# Mutating a minibinder against an oyster YbiA-like protein

The target is the N-glycosidase YbiA-like protein of Ostrea edulis, or possibly one domain of it.

Target sequence: MSPMDEQEDVVAFAGQDNPLSNFFPTELKIFGATYSSAEQAFQHVKAMRSGDLNKAESISNAETALDAKRIGNQILVSDAWLDSRDEVMREILESKIKQCEEIRETLGKIKKTNILAEATWDTYWGTGLNNVGTIHTVMQRCPGQNKLGRMLDNLARQMQVNRSNSKQRSGTRASNKSTSGK

Starting binder: QVRLGLSVEEWYRLKKQDPAAAKRRLMSSLPADTPEQRQARQNAIDTLYDAFHELDQEEERNA

Every structure here is computed, and every binding outcome is a prediction drawn from those structures, not a measurement.

## Round 1

Q: Binder Asp56, in helix 3, touches and hydrogen-bonds to target Trp121 and Asn130. Does D56T retain less predicted affinity than the starting design, our first template?

A: Yes, far less, so the template stays. The variant cannot be placed reliably on the target. Threonine probably cannot replace the carboxylate's hydrogen bonds.

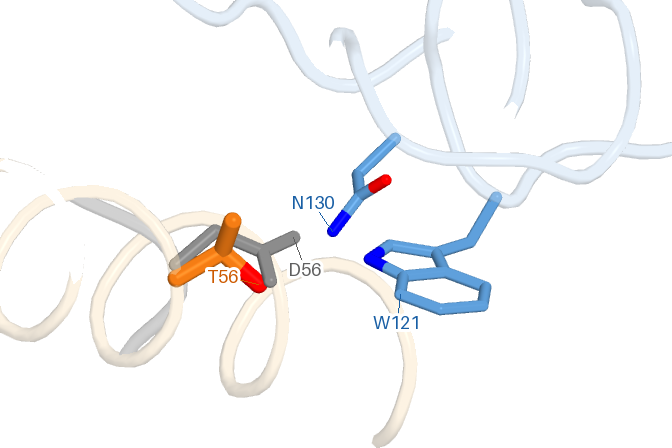
D56T, laid onto the earlier design's pose, by target Trp121 and Asn130, with the old side chain gray, the new one orange and target residues blue. In every panel, a dashed line is a polar contact in that particular model; only those that persist from model to model count as bonds in the text.

## Round 2

Q: Binder Ala51, in helix 3, has no consistent partner. Does A51E gain or lose predicted affinity?

A: It gains, and becomes the template. Glu51 forms a salt bridge with target Arg70, likely supplying an attraction that alanine cannot.

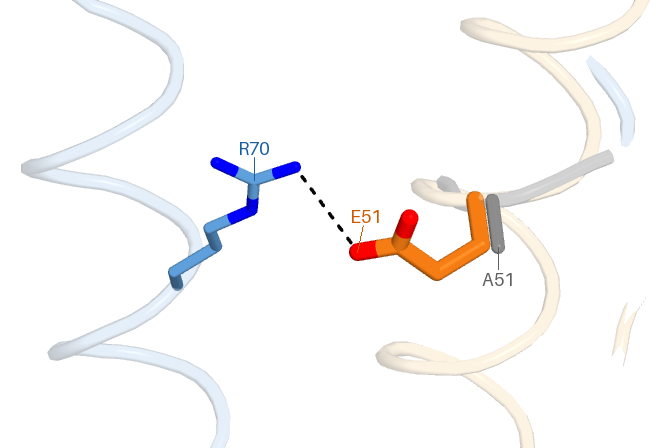
A51E beside target Arg70.

## Round 3

Q: Binder Glu60, late in helix 3, only grazes target Asn131. Following E60T, how does modelled binding compare with the template's?

A: It is comparable, and the template stays. Thr60 has no lasting contact, suggesting that the original one contributes little.

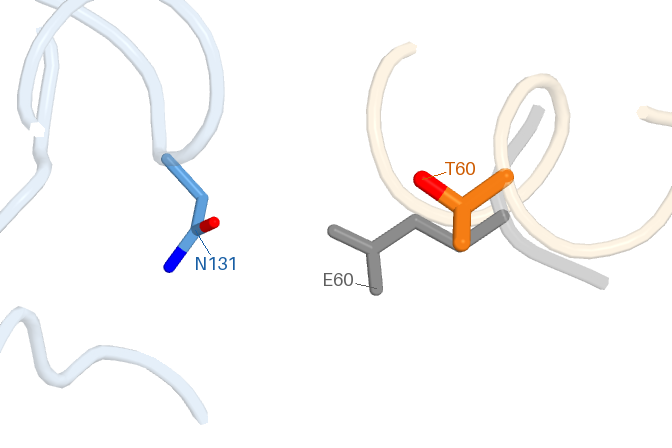
E60T near target Asn131.

## Round 4

Q: Binder Asp50, in helix 3, rests against target Leu66 and Lys69, forms a salt bridge with that lysine and hydrogen-bonds to Asn73. Is D50E expected to enhance or reduce affinity?

A: It is expected to reduce it sharply, and is dropped. Glu50 keeps the packing and salt bridge but loses the bond to Asn73, while binder Glu54 leaves Leu66. The extra methylene probably carries the carboxylate out of position for Asn73.

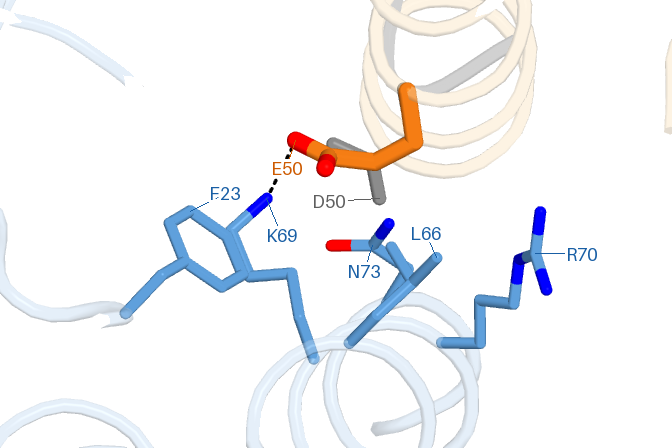
D50E among target Phe23, Leu66, Lys69, Arg70 and Asn73.

## Round 5

Q: Binder Glu36, early in helix 3, brushes target Leu76. Does E36K retain less predicted affinity than the template?

A: Yes, it retains less, and is dropped. Lys36 still brushes Leu76, so local contacts do not explain the loss. Farther away, target Arg70 switches from binder Glu51 to Glu54, and packing around target Trp121 rearranges.

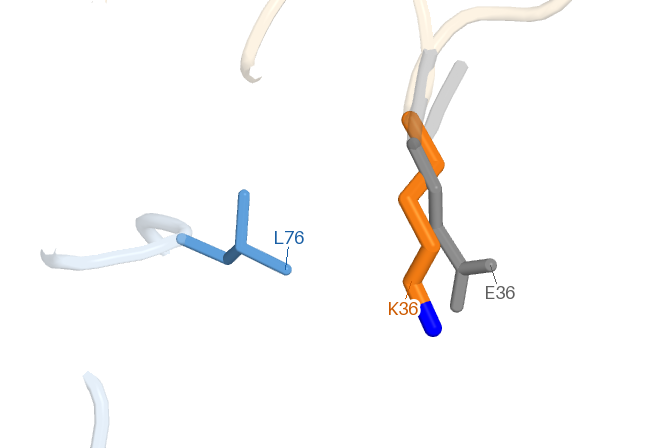
E36K near target Leu76.

## Round 6

Q: Binder Lys15, in helix 1, lies against target Trp121, while binder Asp46, in helix 3, sits near the similarly charged target Asp122. Does K15R/D46E gain or lose predicted affinity?

A: It loses, so the template stays. Arg15 keeps Trp121 and hydrogen-bonds to the backbone of target Gly128. Glu46 adds a salt bridge with target Lys69 but remains near Asp122. These added bonds do not explain the decline, and neither mutation can be blamed alone.

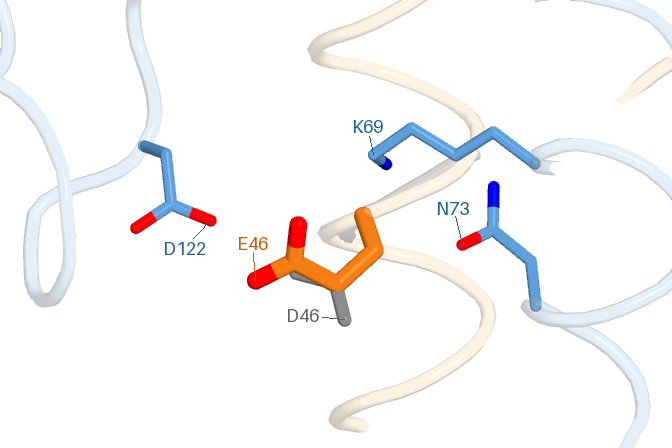
D46E among target Lys69, Asn73 and Asp122.

## Round 7

Q: Binder Asp50 still touches target Leu66, pairs with Lys69 and hydrogen-bonds to Asn73. Following D50T, how does modelled binding compare?

A: It is better, and D50T joins A51E in the template. Thr50 gives up the packing and salt bridge but keeps the bond to Asn73, and binder Thr47 gains one to target Gln74. Taken with D50E, this suggests that a short side chain bonding to Asn73 matters more than charge.

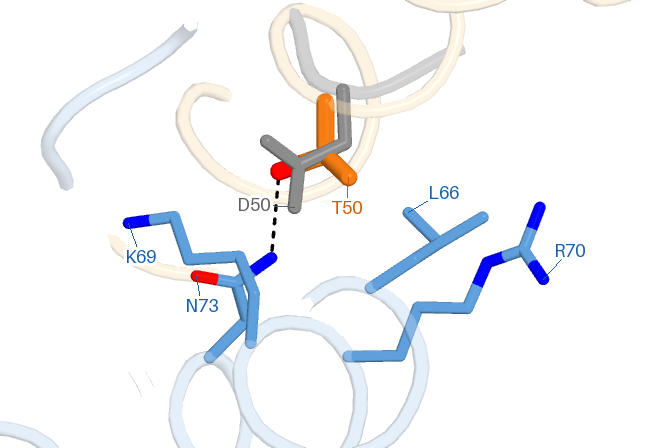
D50T among target Leu66, Lys69, Arg70 and Asn73.

## Round 8

Q: Binder Asp56 hydrogen-bonds to target Trp121 and Asn130 and nestles against the latter. Is D56S expected to enhance or reduce affinity?

A: A large reduction is expected, so aspartate stays. Ser56 holds no dependable contact. As with threonine, a short hydroxyl side chain seems unable to bridge the two partners.

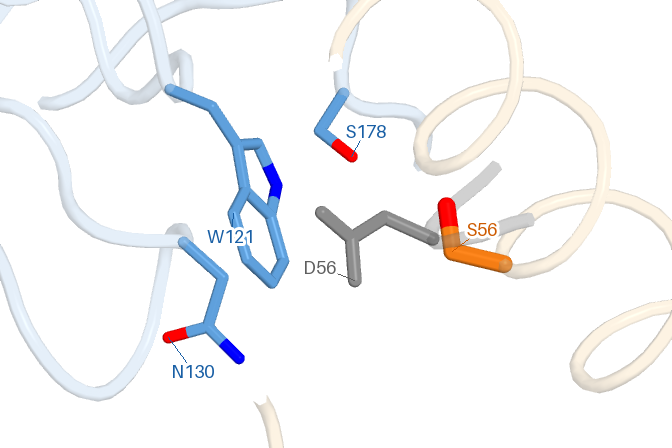
D56S with target Trp121, Asn130 and Ser178.

## Round 9

Q: Binder Tyr12, in helix 1, skims target Trp121, and binder Phe52, in helix 3, presses against it. Does Y12Q/F52W retain less predicted affinity?

A: Yes, far less, and both mutations are dropped. Gln12 loses contact, while Trp52 stays against Trp121. Binder Asp56 lets go of target Asn130, and Glu54 replaces Glu51 at target Arg70. The larger ring may shift the helix, but the two effects cannot be separated.

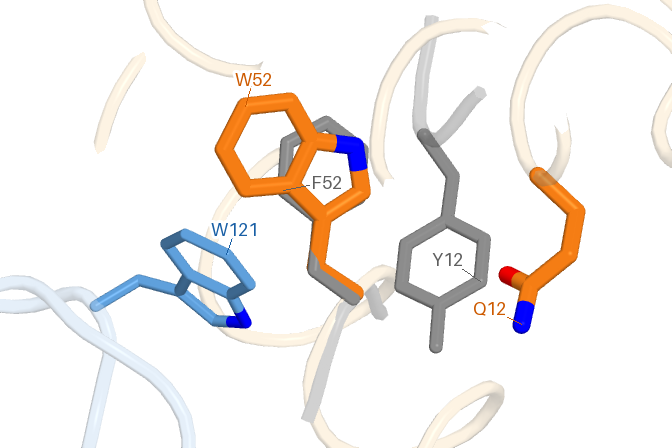
Y12Q/F52W around target Trp121.

## Round 10

Q: Binder Glu51 forms a salt bridge with target Arg70. Does E51R gain or lose predicted affinity?

A: It loses heavily, and the template stays. No trustworthy bound arrangement emerges, plausibly because the mutation turns attraction to Arg70 into repulsion.

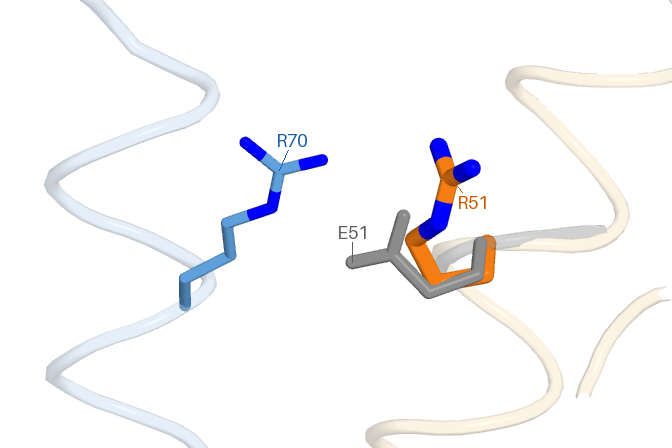
E51R, laid onto the earlier design's pose, beside target Arg70.

## Round 11

Q: Binder Glu54, in helix 3, leans on target Leu66. Following E54Y, how does modelled binding compare?

A: It is worse, so the mutation is dropped. Tyr54 finds no stable partner, although binder Thr50 now touches target Lys69. The ring may be too bulky to settle against Leu66.

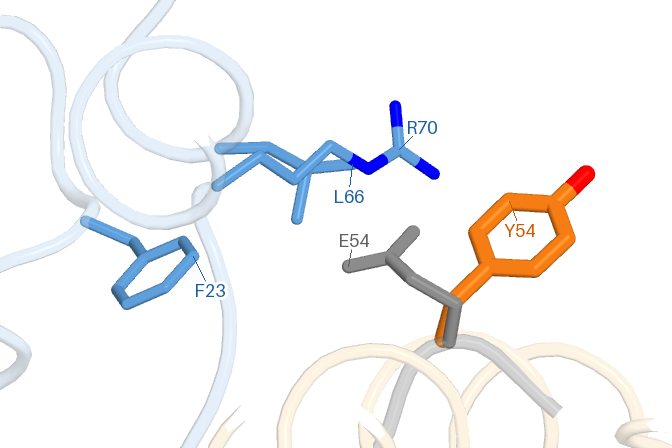
E54Y near target Phe23, Leu66 and Arg70.

## Round 12

Q: Binder Lys15 lies against target Trp121, and binder Glu54 against target Leu66. Is K15M/E54V expected to enhance or reduce affinity?

A: It is expected to enhance it, and both mutations enter the template. Met15 and Val54 keep the same partners. Binder Pro19, Tyr49 and Thr50 gain packing with target Leu129, Asp122 and Lys69, respectively. Modest nonpolar side chains plausibly suit these hydrophobic partners better than charged ones, though neither mutation can take the credit alone.

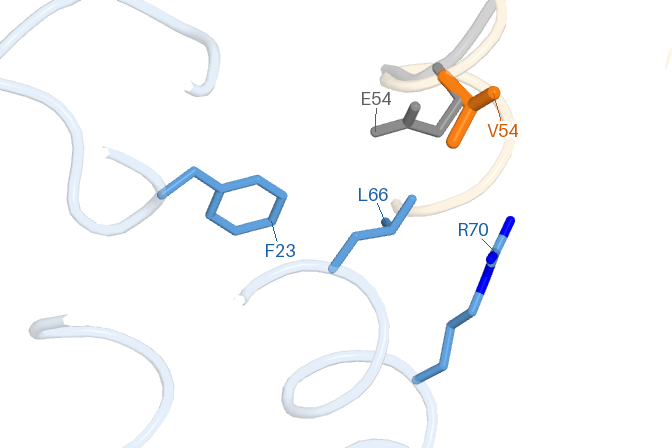
E54V near target Phe23, Leu66 and Arg70.

## Round 13

Q: Binder Gln1, in the terminal loop, has no regular contact with the target. Does Q1M retain less predicted affinity?

A: No, it retains about the same, and the template stays. Met1 also lies clear of the target, which probably explains the indifference.

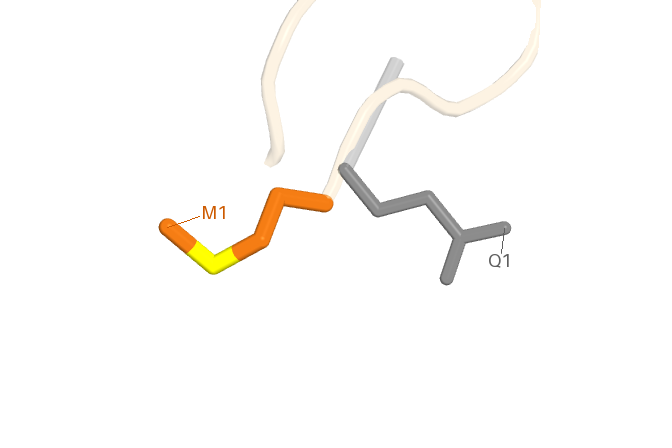
Q1M, with no target residue close enough to be drawn.

## Round 14

Q: In helix 3, binder Glu51 pairs with target Arg70, and binder Gln57 lightly touches target Ala14 and Gly15. Does E51D/Q57A gain or lose predicted affinity?

A: It loses a great deal, and is dropped. Asp51 keeps the salt bridge, but Ala57 makes no sustained contact. Binder Thr50 leaves target Lys69, and His53 leaves target Ala14. The shorter acid may pull the helix out of position, or Gln57 may matter more than it appears to.

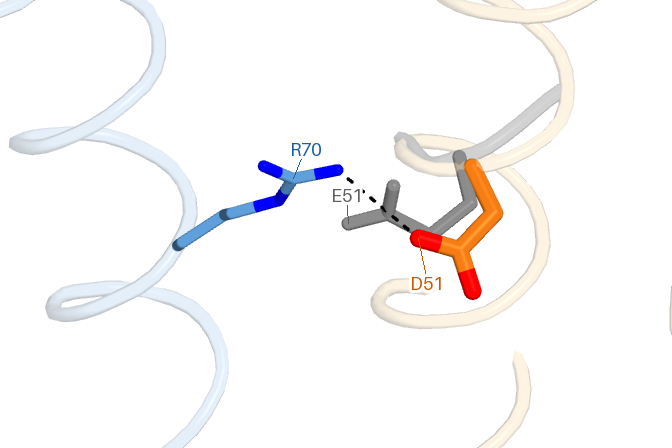
E51D beside target Arg70.

## Round 15

Q: Binder Gln39, in helix 3, rests on target Leu76 and Val77 and hydrogen-bonds to the Val77 backbone. Following Q39N, how does modelled binding compare?

A: It is comparable, and the template stays. Asn39 loses the packing with Val77 but keeps Leu76 and the backbone bond, while binder Asn43 gains contact with target Gln74. Either amide appears able to do the job.

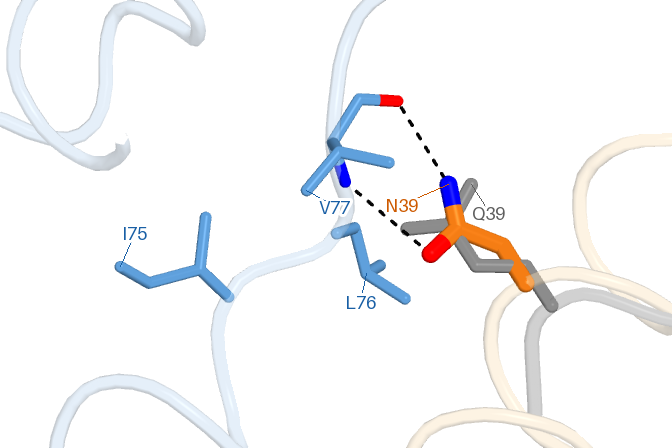
Q39N beside target Ile75, Leu76 and Val77.

## Round 16

Q: Binder Glu51 still pairs with target Arg70. Is E51K expected to enhance or reduce affinity?

A: A steep reduction is expected, and the template stays. As with arginine, the model finds no convincing complex, again pointing to repulsion from Arg70.

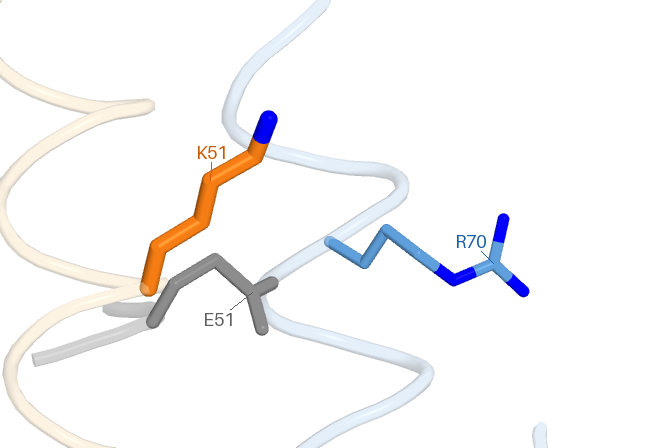
E51K, laid onto the earlier design's pose, beside target Arg70.

## What the target wants

The best design carries K15M/D50T/A51E/E54V. It has a confidently modelled interface and is predicted to bind far better than the starting binder.

Final binder: QVRLGLSVEEWYRLMKQDPAAAKRRLMSSLPADTPEQRQARQNAIDTLYTEFHVLDQEEERNA

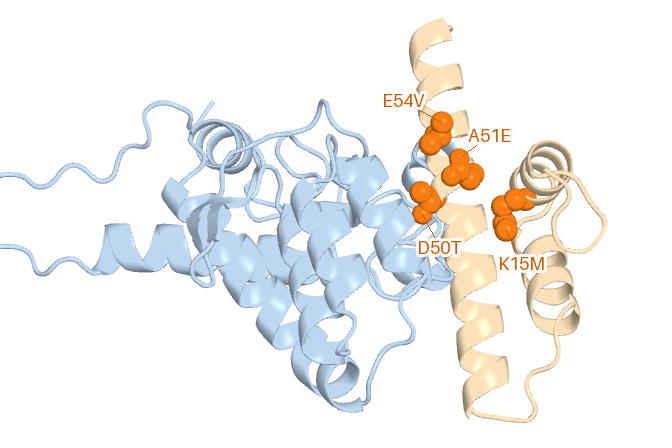
The final complex, with the target pale blue, the binder pale orange and side chains that differ from the start as orange spheres.

The predictions favor an interface carried mainly by binder helix 3. They favor aspartate at 56, bridging target Trp121 and Asn130, and glutamate at 51, facing target Arg70. Position 50 does best with threonine, short and able to hydrogen-bond to target Asn73. Position 39 accepts either amide for bonding to the target's Val77 backbone. Binder Asn43, bonded to the backbone of target Asn73 and Ile75, and His53, against target Ala14 and Phe23, also contribute contacts but were never varied.

Around target Trp121, the favored design places Met15, Lys16, Tyr49 and Phe52, with Val54 against target Leu66. The evidence for Met15 and Val54 comes only as a pair. Binder positions 1 and 60 appear tolerant of change.

The predictions argue against positive charge at 51, serine or threonine at 56, glutamate at 50, tyrosine at 54 and, for unclear reasons, lysine at 36. They also disfavor K15R/D46E, Y12Q/F52W and E51D/Q57A as pairs. On this target, keeping the charge or adding a salt bridge is not enough: side-chain length and fit appear to matter too.